# Fitting an antibody Fv to a helical face of HypA

How do you grip a helical surface that mixes bulky aromatics and leucines with charged side chains? A binder has to cover the greasy parts without burying a charge that has no partner. That is the problem at this site on the hydrogenase maturation factor HypA from Thermodesulfobacteriota. All structures and binding outcomes here come from computational prediction, not from experiment.

Target: MHELPVTEKILETALAHAEQHGLSRIHSITLKIGELTDLEDRWLNHYFDYLSKDTIAAGAHLVVIRVPIVLKCNVCQTRCETTKEKMADEKCPHCGAEQRFSILSGREYFIEEMAAK

Starting Fv: VH: EVQLQESGPSLVKPSQTLSLTCSVTGDTISTNSWSWIRKFPGNKLEYMGYILGRGLIYYHPSLKSRISITRDTSKNQHYLQLSSVTTEDTATYYCANFIIDYWGEGTLVTVSA VL: DIVLTQSPATLSVTPGDSVSLSCRASQSVEEWLHWYQQKSHESPRLLIKYATTRESGIPSRFSGSGSGTDFTLSINSVETEDFGMYFCQQDYTRARTFGGGTKLEIK

Modelled complex:
């Protein structure tokens, strides 16, 4: 289960930012979550509610934006979106190359924005 | 990759305080949120409480006046104290991570005169 | 406290049989129910999380189903290594509770 360390980091980052800027409440946190992460929204939300109790982030709404997997063909440089299920069998839509890809996005997670006062 | 190990006395007298240490080892320790659970004779499991990475603590209400969970993050250890024990506190005590997917080996504590 | 009632208390089977273990909650716990296996002289091992999600490394013969108040752990073609205790645990509230367990034993 990978959701707990990520959720702890998100909360720490949000609270540190709020403390630095003298904020008294966090209403929502918008997250970008790559599809190659094994992070499920329901686990993130569930454990965020546990961890945020008695903090200024208690009851804050998590808005999750999924970041698609984008591959680059190393033969012709064409970019294509794929899914976790299709990656192993992906063929370049331009040149037909197989298994010659670099991953451009889909592994990352971060806070995009916060609504706070 | 993460291993937990309980340590402490295996025999405690009634009215004393039971004190246990959980030592955490592994290649990557990425959380400081921990749980204590005990298993009574007869295979009944009881969740005792947790400590979160920011130090927020929860104790099961049935233990609230007697239980203390603390930690020392510099040593990768967390601790259980249970005061005023009786023979009904005889159990195998486990430490676990907060979401209870890694368990320690467990340590049997017998409360006996 | 949310009470988890497991049935049967003991299930005697022959290796190769398929079985279902029941866990019933006294109120809805949505999907926040987990299943553990504990063999003699071992610590509990997580089998199923979120009612239906198999933990990494757990054989595919184990599966979970249900939501709300009624949950089932299924073992398709029981192997000799599967005998032991099985517990459900709710993670819906901070006052987490375990079921009383089902003992799976050889007939």
């Amino acid at each position: 289960m990978h959701e707990l360390p990520v959720t702890e980091k998100i909360l720490e980052t949000a609270l540190a930012h709020a403390e630095q800027h003298g904020l008294s409440r966090i209403h929502s946190i918008t997250l970008k979550i790559g599809e190659l992460t094994d992070l499920e929204d329901r686990w993130l939300n569930h454990y965020f509610d546990y961890l945020s109790k008695d903090t200024i982030a208690a009851g804050a709404h998590l808005v999750v934006i999924r970041v698609p997997i984008v591959l680059k063909c190393n033969v012709c440089q064409t970019r294509c979106e794929t899914t976790k299920e299709k990656m192993a069998d992906e063929k370049c839509p331009h040149c037909g190359a197989e298994q010659r890809f670099s991953i451009l996005s889909g592994r990352e997670y971060f806070i995009e924005e916060m609504a706070a006062k | 990759e993460v291993q937990l190990q309980e340590s402490g006395p295996s025999l405690v007298k009634p009215s004393q305080t039971l004190s246990l240490t959980c030592s955490v080892t592994g290649d990557t320790i990425s959380t400081n949120s921990w749980s204590w659970i005990r298993k009574f004779p007869g295979n009944k499991l009881e969740y005792m409480g947790y400590i979160l990475g920011r130090g927020l603590i929860y104790y099961h209400p049935s233990l609230k006046s007697r239980i203390s969970i603390t930690r020392d993050t510099s040593k990768n250890q967390h601790y259980l104290q249970l005061s005023s024990v009786t023979t009904e506190d005889t159990a195998t005590y486990y430490c676990a991570n907060f979401i209870i997917d890694y368990w320690g080996e467990g340590t049997l504590v017998t409360v006996s005169a | 406290d949310i009470v988890l009632t497991q049935s049967p208390a003991t299930l005697s089977v022959t290796p190769g049989d398929s079985v279902s273990l029941s866990c019933r909650a006294s109120q809805s716990v949505e999907e926040w129910l987990h299943w553990y296996q504990q063999k003699s002289h071992e610590s509990p091992r997580l089998l199923i999380k979120y009612a239906t999600t198999r933990e990494s490394g757990i054989p595919s013969r184990f599966s979970g189903s249900g939501s709300g108040t009624d949950f089932t752990l299924s073992i398709n073609s029981v192997e000799t290594e599967d005998f032991g205790m099985y517990f459900c645990q709710q993670d819906y509230t901070r006052a987490r509770t375990f079921g009383g367990g089902t003992k799976l034993e050889i007939k």

HC and LC denote the binder's heavy and light chains, numbered sequentially rather than by an antibody scheme. Each mutant is compared with the parent sequence, the best design up to that point.

## 1. HC R54L and LC D91G

This pair is predicted to be deleterious. In the parent sequence, HC Arg54 in CDR-H2 rests on target Leu15, while LC Asp91 in CDR-L3 hydrogen-bonds to target His46, Tyr47 and Tyr50. The mutant has no reliable pose. Losing the aspartate's polar side chain could be responsible, but neither replacement is isolated.

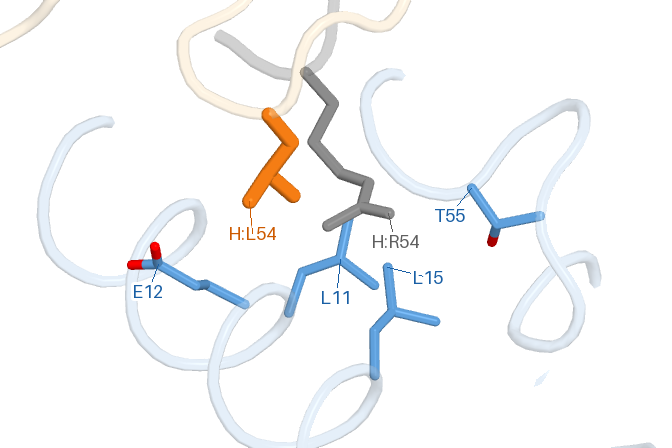
HC R54L beside target Leu11, Glu12, Leu15 and Thr55, with the old side chain gray, the new one orange and target residues blue. Only one of the repeated predictions is pictured each time, with dashes for its possible hydrogen bonds; the description keeps to bonds found in a majority of the models.

## 2. LC R94P

Proline here is predicted to be deleterious. LC Arg94 in CDR-L3 lies against target Tyr50, and without it the Fv finds no convincing placement. Proline shortens the side chain and restricts the backbone, which this version of the loop may not accommodate.

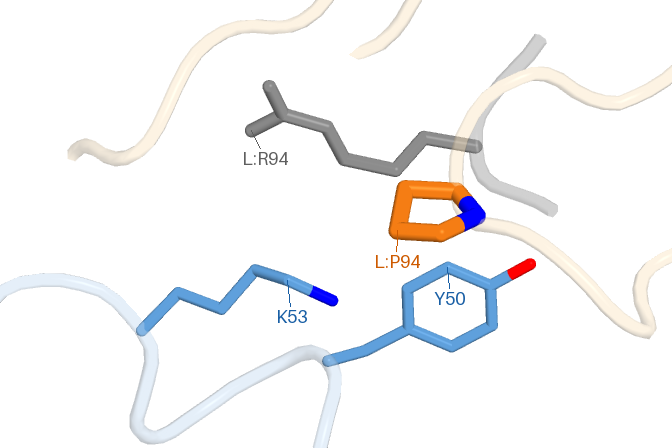
LC R94P, laid onto the parent's pose, near target Tyr50 and Lys53.

## 3. HC S30P and LC Y50R

The prediction for these replacements is deleterious. HC Ser30 in CDR-H1 touches target Pro5, and LC Tyr50 in CDR-L2 meets target Trp43. The mutant's pose is uncertain. Arginine removes an aromatic pairing and brings positive charge near target Arg42, though the proline could equally be at fault.

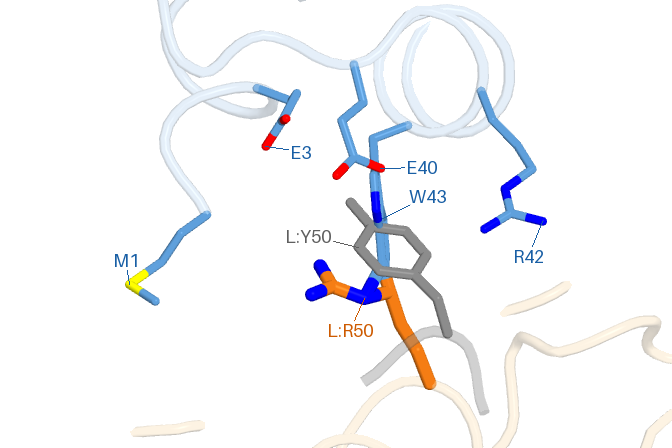
LC Y50R with target Glu40, Arg42 and Trp43.

## 4. HC Y50G and LC K49E

Together, these are predicted to be deleterious. HC Tyr50 in CDR-H2 has no consistent target contact, while framework residue LC Lys49 touches target Met1. No trustworthy complex emerges. Glycine might remove support for the loops, or the charge reversal might be unfavorable.

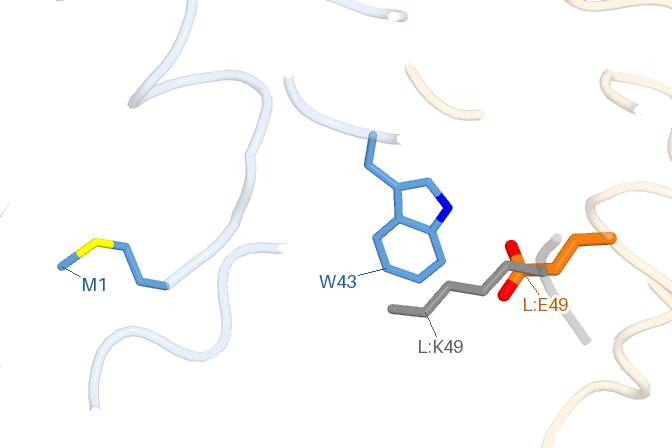
LC K49E next to target Met1 and Trp43.

## 5. LC Y50W

This replacement is predicted to be neutral, so the parent sequence stays. Tryptophan leans on target Trp43 just as tyrosine does. Either aromatic ring appears sufficient, with no evident return on the extra surface.

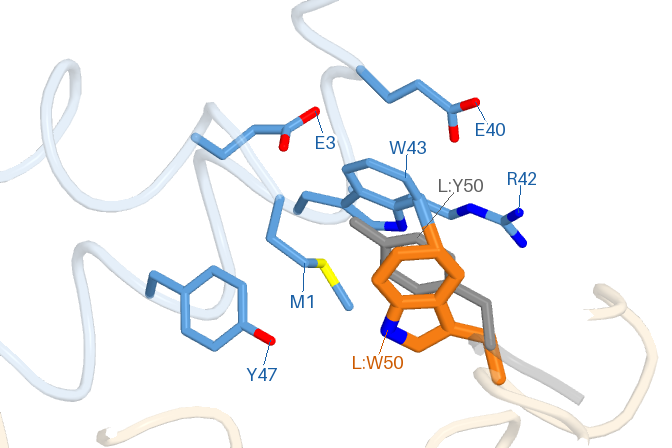
LC Y50W among target Met1, Arg42, Trp43 and Tyr47.

## 6. HC R54Y and LC Y50W

The combination is predicted to be deleterious. The parent's contacts, HC Arg54 with target Leu15 and LC Tyr50 with target Trp43, give way to an unresolved pose. Since LC Y50W alone is neutral, suspicion falls on HC Tyr54, whose rigid ring may fit poorly here.

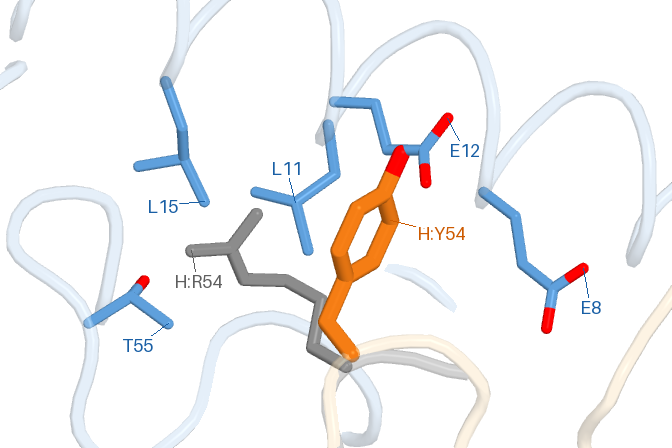
HC R54Y, laid onto the parent's pose, near target Glu8, Glu12 and Leu15.

## 7. LC A95P

This CDR-L3 replacement is predicted to be beneficial and enters the parent sequence. Neither alanine nor proline keeps a steady contact with HypA, so the effect is presumably indirect, perhaps through a stiffer loop.

The backbones of HC Gly53 and Arg54 gain hydrogen bonds to target Glu8 and Glu12, respectively, and HC Ile99 reaches target Pro5. Meanwhile, HC Thr31 loses its bond to target Glu8, and LC Asp91 and Thr93 lose theirs to target Tyr50.

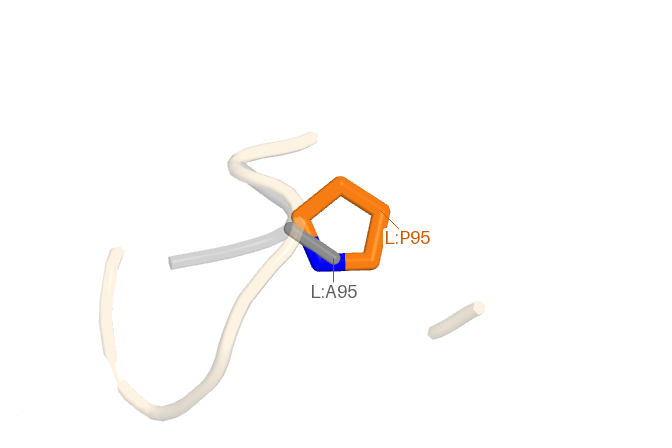
LC A95P, with the old binder laid onto the new pose and no target residue close enough to draw.

## 8. HC L56F

Phenylalanine is predicted to be strongly deleterious. HC Leu56 in CDR-H2 sits against target Thr55, whereas the mutant cannot be placed with confidence. A broad, rigid ring may be the wrong shape for this spot.

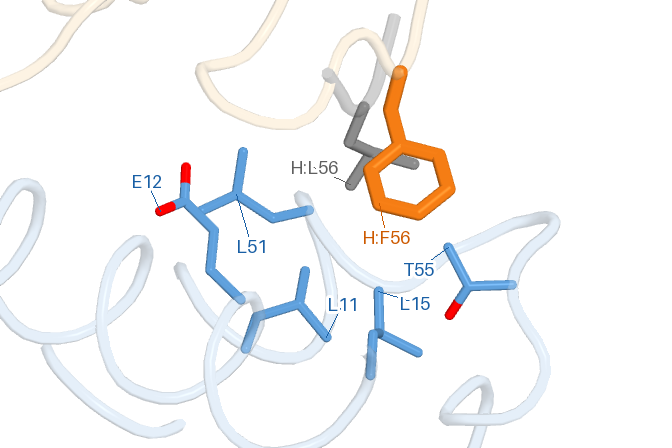
HC L56F amid target Leu11, Leu15, Leu51 and Thr55.

## 9. HC G53N and HC D101S

This mutant is predicted to be deleterious. HC Gly53 hydrogen-bonds through its backbone to target Glu8 and Glu12, while HC Asp101 in CDR-H3 only grazes target His2. The pose becomes unreliable. Asparagine may disturb a turn that suits glycine, although the serine cannot be cleared.

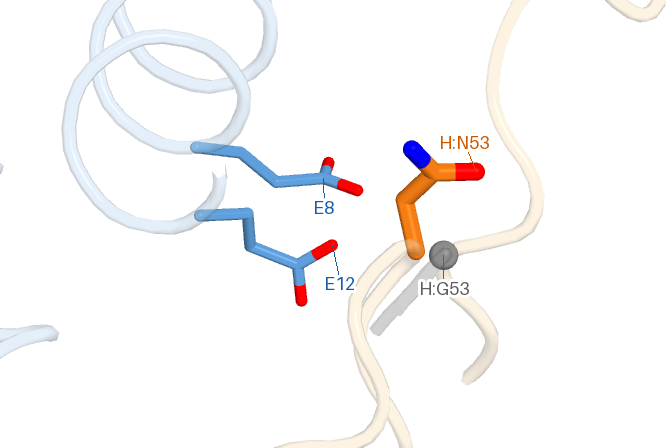
HC G53N, laid onto the parent's pose, with target Glu8 and Glu12.

## 10. HC G53R

Arginine here is also predicted to be deleterious. It keeps the backbone bond to target Glu8 and trades the one to Glu12 for a salt bridge, but LC Asp91 loses its packing against target Tyr50. The ion pair apparently does not repay the loss of glycine's compactness and backbone freedom.

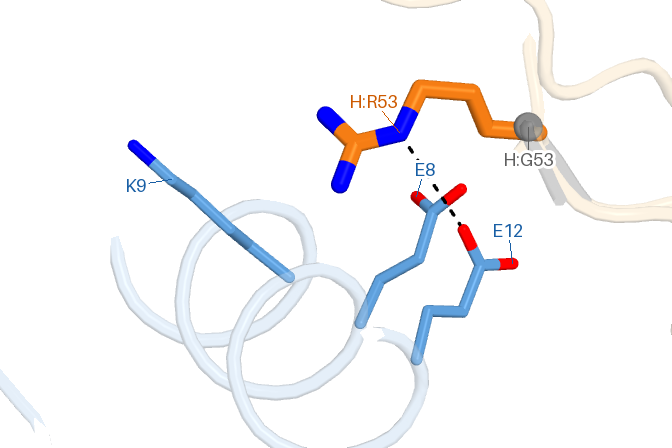
HC G53R facing target Glu8, Lys9 and Glu12.

## 11. HC I99F and LC R94P

These replacements are predicted to be beneficial, and both carry forward. In CDR-H3, HC Ile99 contacts target His2, Leu4 and Pro5, while phenylalanine covers Met1, Leu4 and Tyr47, a hydrophobic patch suited to a ring. LC Pro94 retains arginine's contacts with target Tyr50 and Lys53 but gives up its salt bridge to Asp54.

The pose shifts, bringing HC Leu52 onto target Leu4 and Leu51 and HC Thr31 onto target Pro5. HC Ser33 lets go of target Glu8, and HC Arg54 of target Glu12. LC R94P alone is unfavorable in mutant 2, but that parent lacks LC Pro95, so credit cannot be assigned to either replacement.

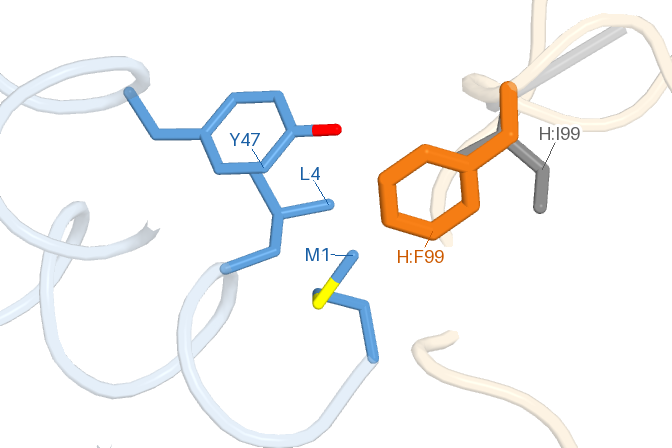
HC I99F with target Met1, Leu4 and Tyr47, the old binder laid onto the new pose.

## 12. HC Y50W

The larger ring is predicted to be deleterious. HC Tyr50 now touches target Leu51, and tryptophan keeps that contact while adding target Tyr50. However, HC Phe98 loses target Tyr47, suggesting that the added bulk disrupts neighboring packing.

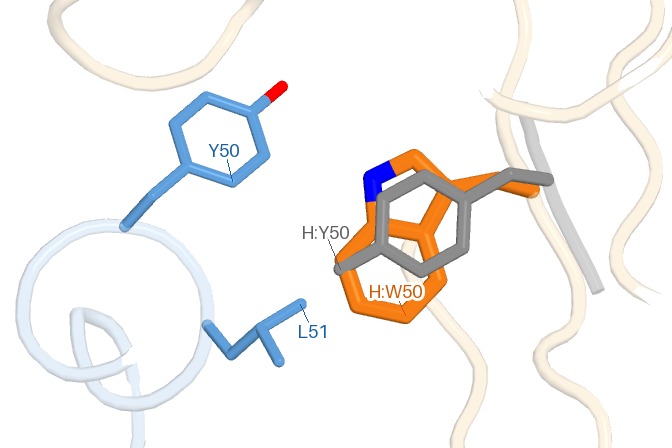
HC Y50W against target Tyr50 and Leu51.

## 13. LC R96A

Trimming this CDR-L3 side chain is predicted to be beneficial, and the mutant becomes the parent sequence. Arginine presses against target Tyr50, whereas alanine hydrogen-bonds to it through the backbone. LC Asp91 also gains packing against that tyrosine. Removing the long side chain probably lets the loop settle closer.

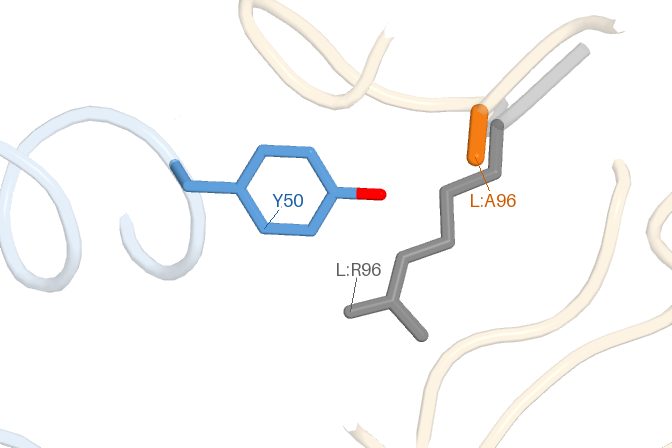
LC R96A beside target Tyr50.

## 14. HC L52V

Valine is predicted to be deleterious. HC Leu52 in CDR-H2 spans target Leu4, Glu8 and Leu51, and the shorter side chain misses Leu4. The pose moves, and HC Arg54 leaves target Glu8 and Lys9 for a salt bridge with Glu19. Leucine's reach seems to help hold the loop in register.

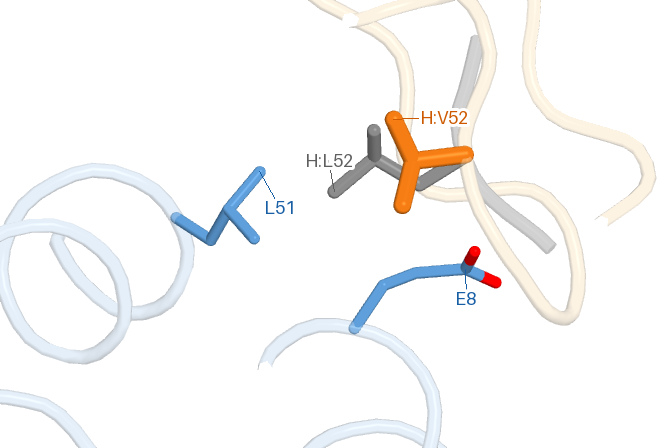
HC L52V with target Glu8 and Leu51, the old binder laid onto the new pose.

## 15. HC L52H

A strongly deleterious effect is predicted for histidine. It hydrogen-bonds to the backbone of target Glu8 and touches Glu8 and Glu12, but abandons Leu4 and Leu51. In the shifted pose, HC Gly53 and Arg54 lose their backbone bonds to target Glu8. As with valine, lost hydrophobic packing appears to outweigh the new contacts.

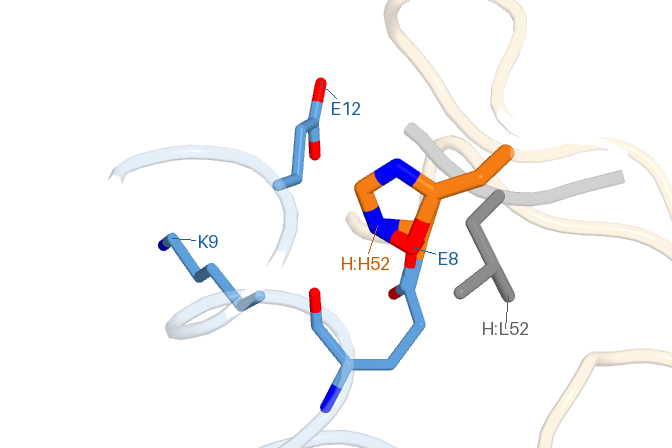
HC L52H with target Glu8, Lys9 and Glu12, the old binder laid onto the new pose.

## 16. HC L56R and LC T93D

The net effect is predicted to be neutral, and neither replacement is kept. HC Arg56 preserves leucine's backbone bond and packing with target Glu8, while exchanging target Leu51 for Leu11. LC Thr93 only brushes target Tyr50 and Lys53, whereas aspartate forms a salt bridge with Lys53. Both changes may matter little, or they may cancel.

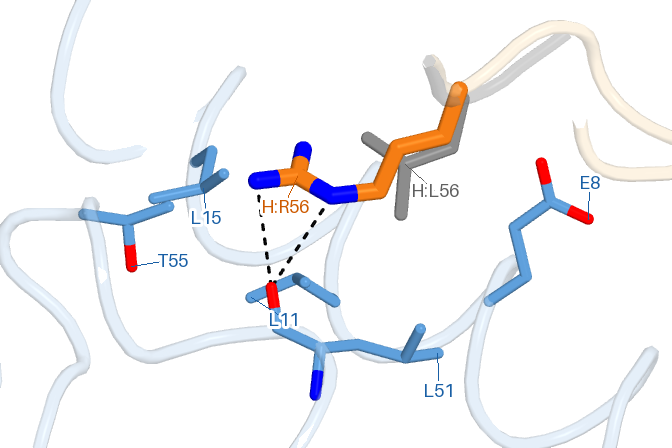
HC L56R near target Glu8, Leu11 and Leu51.

## 17. HC R54L and LC W32F

This pairing is predicted to be deleterious. HC Leu54 retains arginine's contacts with target Glu8 and Lys9 but cannot form its salt bridge to Glu12. In CDR-L1, LC Trp32 covers target Arg42, Trp43 and His46, and phenylalanine no longer reaches Arg42. HC Leu52 also slips off target Leu4. Any of these losses could contribute.

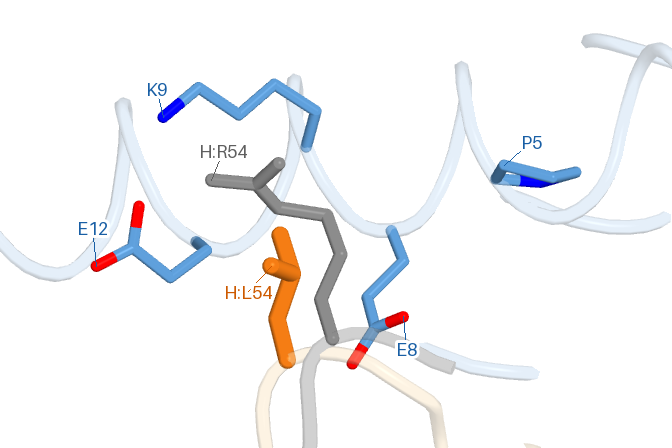
HC R54L with target Pro5, Glu8, Lys9 and Glu12.

## 18. LC W32F

Alone, this replacement is predicted to be strongly deleterious. The smaller ring keeps target Trp43 and His46 but swaps Arg42 for Tyr47. The pose shifts, breaking the contacts of HC Leu52, Arg54 and Gly55 with target Leu4, Glu12 and Glu8, respectively. Tryptophan's breadth seems to steady the whole Fv, and its loss could account for mutant 17. The contacts do not clearly explain why that double mutant suffers less.

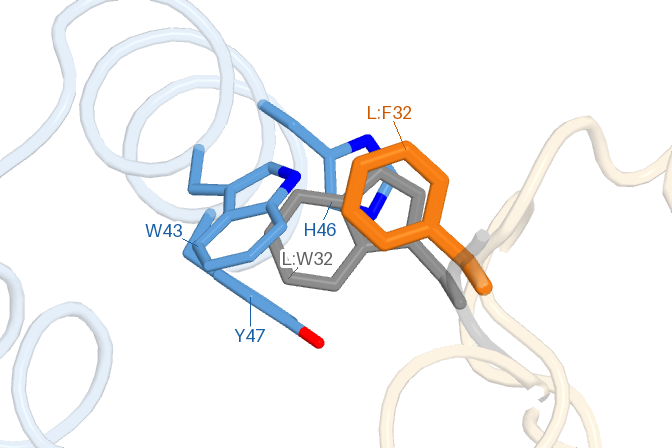
LC W32F with target Trp43, His46 and Tyr47, the old binder laid onto the new pose.

## The resulting design

The best design is mutant 13, carrying HC I99F with LC R94P, A95P and R96A. Its modelled interface is confident, and it is predicted to bind far better than the starting Fv.

Final Fv: VH: EVQLQESGPSLVKPSQTLSLTCSVTGDTISTNSWSWIRKFPGNKLEYMGYILGRGLIYYHPSLKSRISITRDTSKNQHYLQLSSVTTEDTATYYCANFFIDYWGEGTLVTVSA VL: DIVLTQSPATLSVTPGDSVSLSCRASQSVEEWLHWYQQKSHESPRLLIKYATTRESGIPSRFSGSGSGTDFTLSINSVETEDFGMYFCQQDYTPPATFGGGTKLEIK

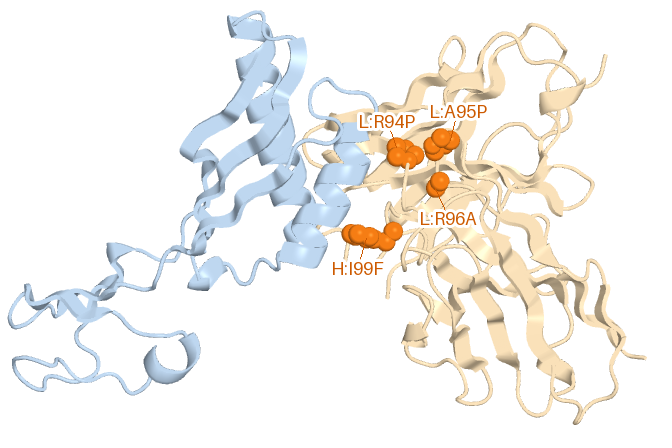
The whole final complex, with the target pale blue, the binder pale orange and side chains that differ from the start as orange spheres.

## What HypA wants from a binder

The predictions favor hydrophobic cover for target Met1, Leu4, Tyr47, Tyr50 and Leu51, supplied by HC Phe98, Phe99, Leu52 and Tyr50. Target Glu8 takes backbone hydrogen bonds from HC Gly53 through Leu56, with glycine preferred at HC 53, while HC Arg54 pairs with target Glu12.

Target Arg42, Trp43 and His46 are best served by tryptophan at LC 32, alongside an aromatic ring at LC 50. Around target Tyr50, the favored CDR-L3 is compact and probably rigid, with LC Pro94, Pro95 and Ala96.

The predictions argue against shrinking LC Trp32, shortening HC Leu52 or making it polar, and adding bulk at HC 50 or 53 or a phenyl ring at HC 56. Extra salt bridges bring no predicted gain in these mutants, so preserve the packing and backbone hydrogen bonds first.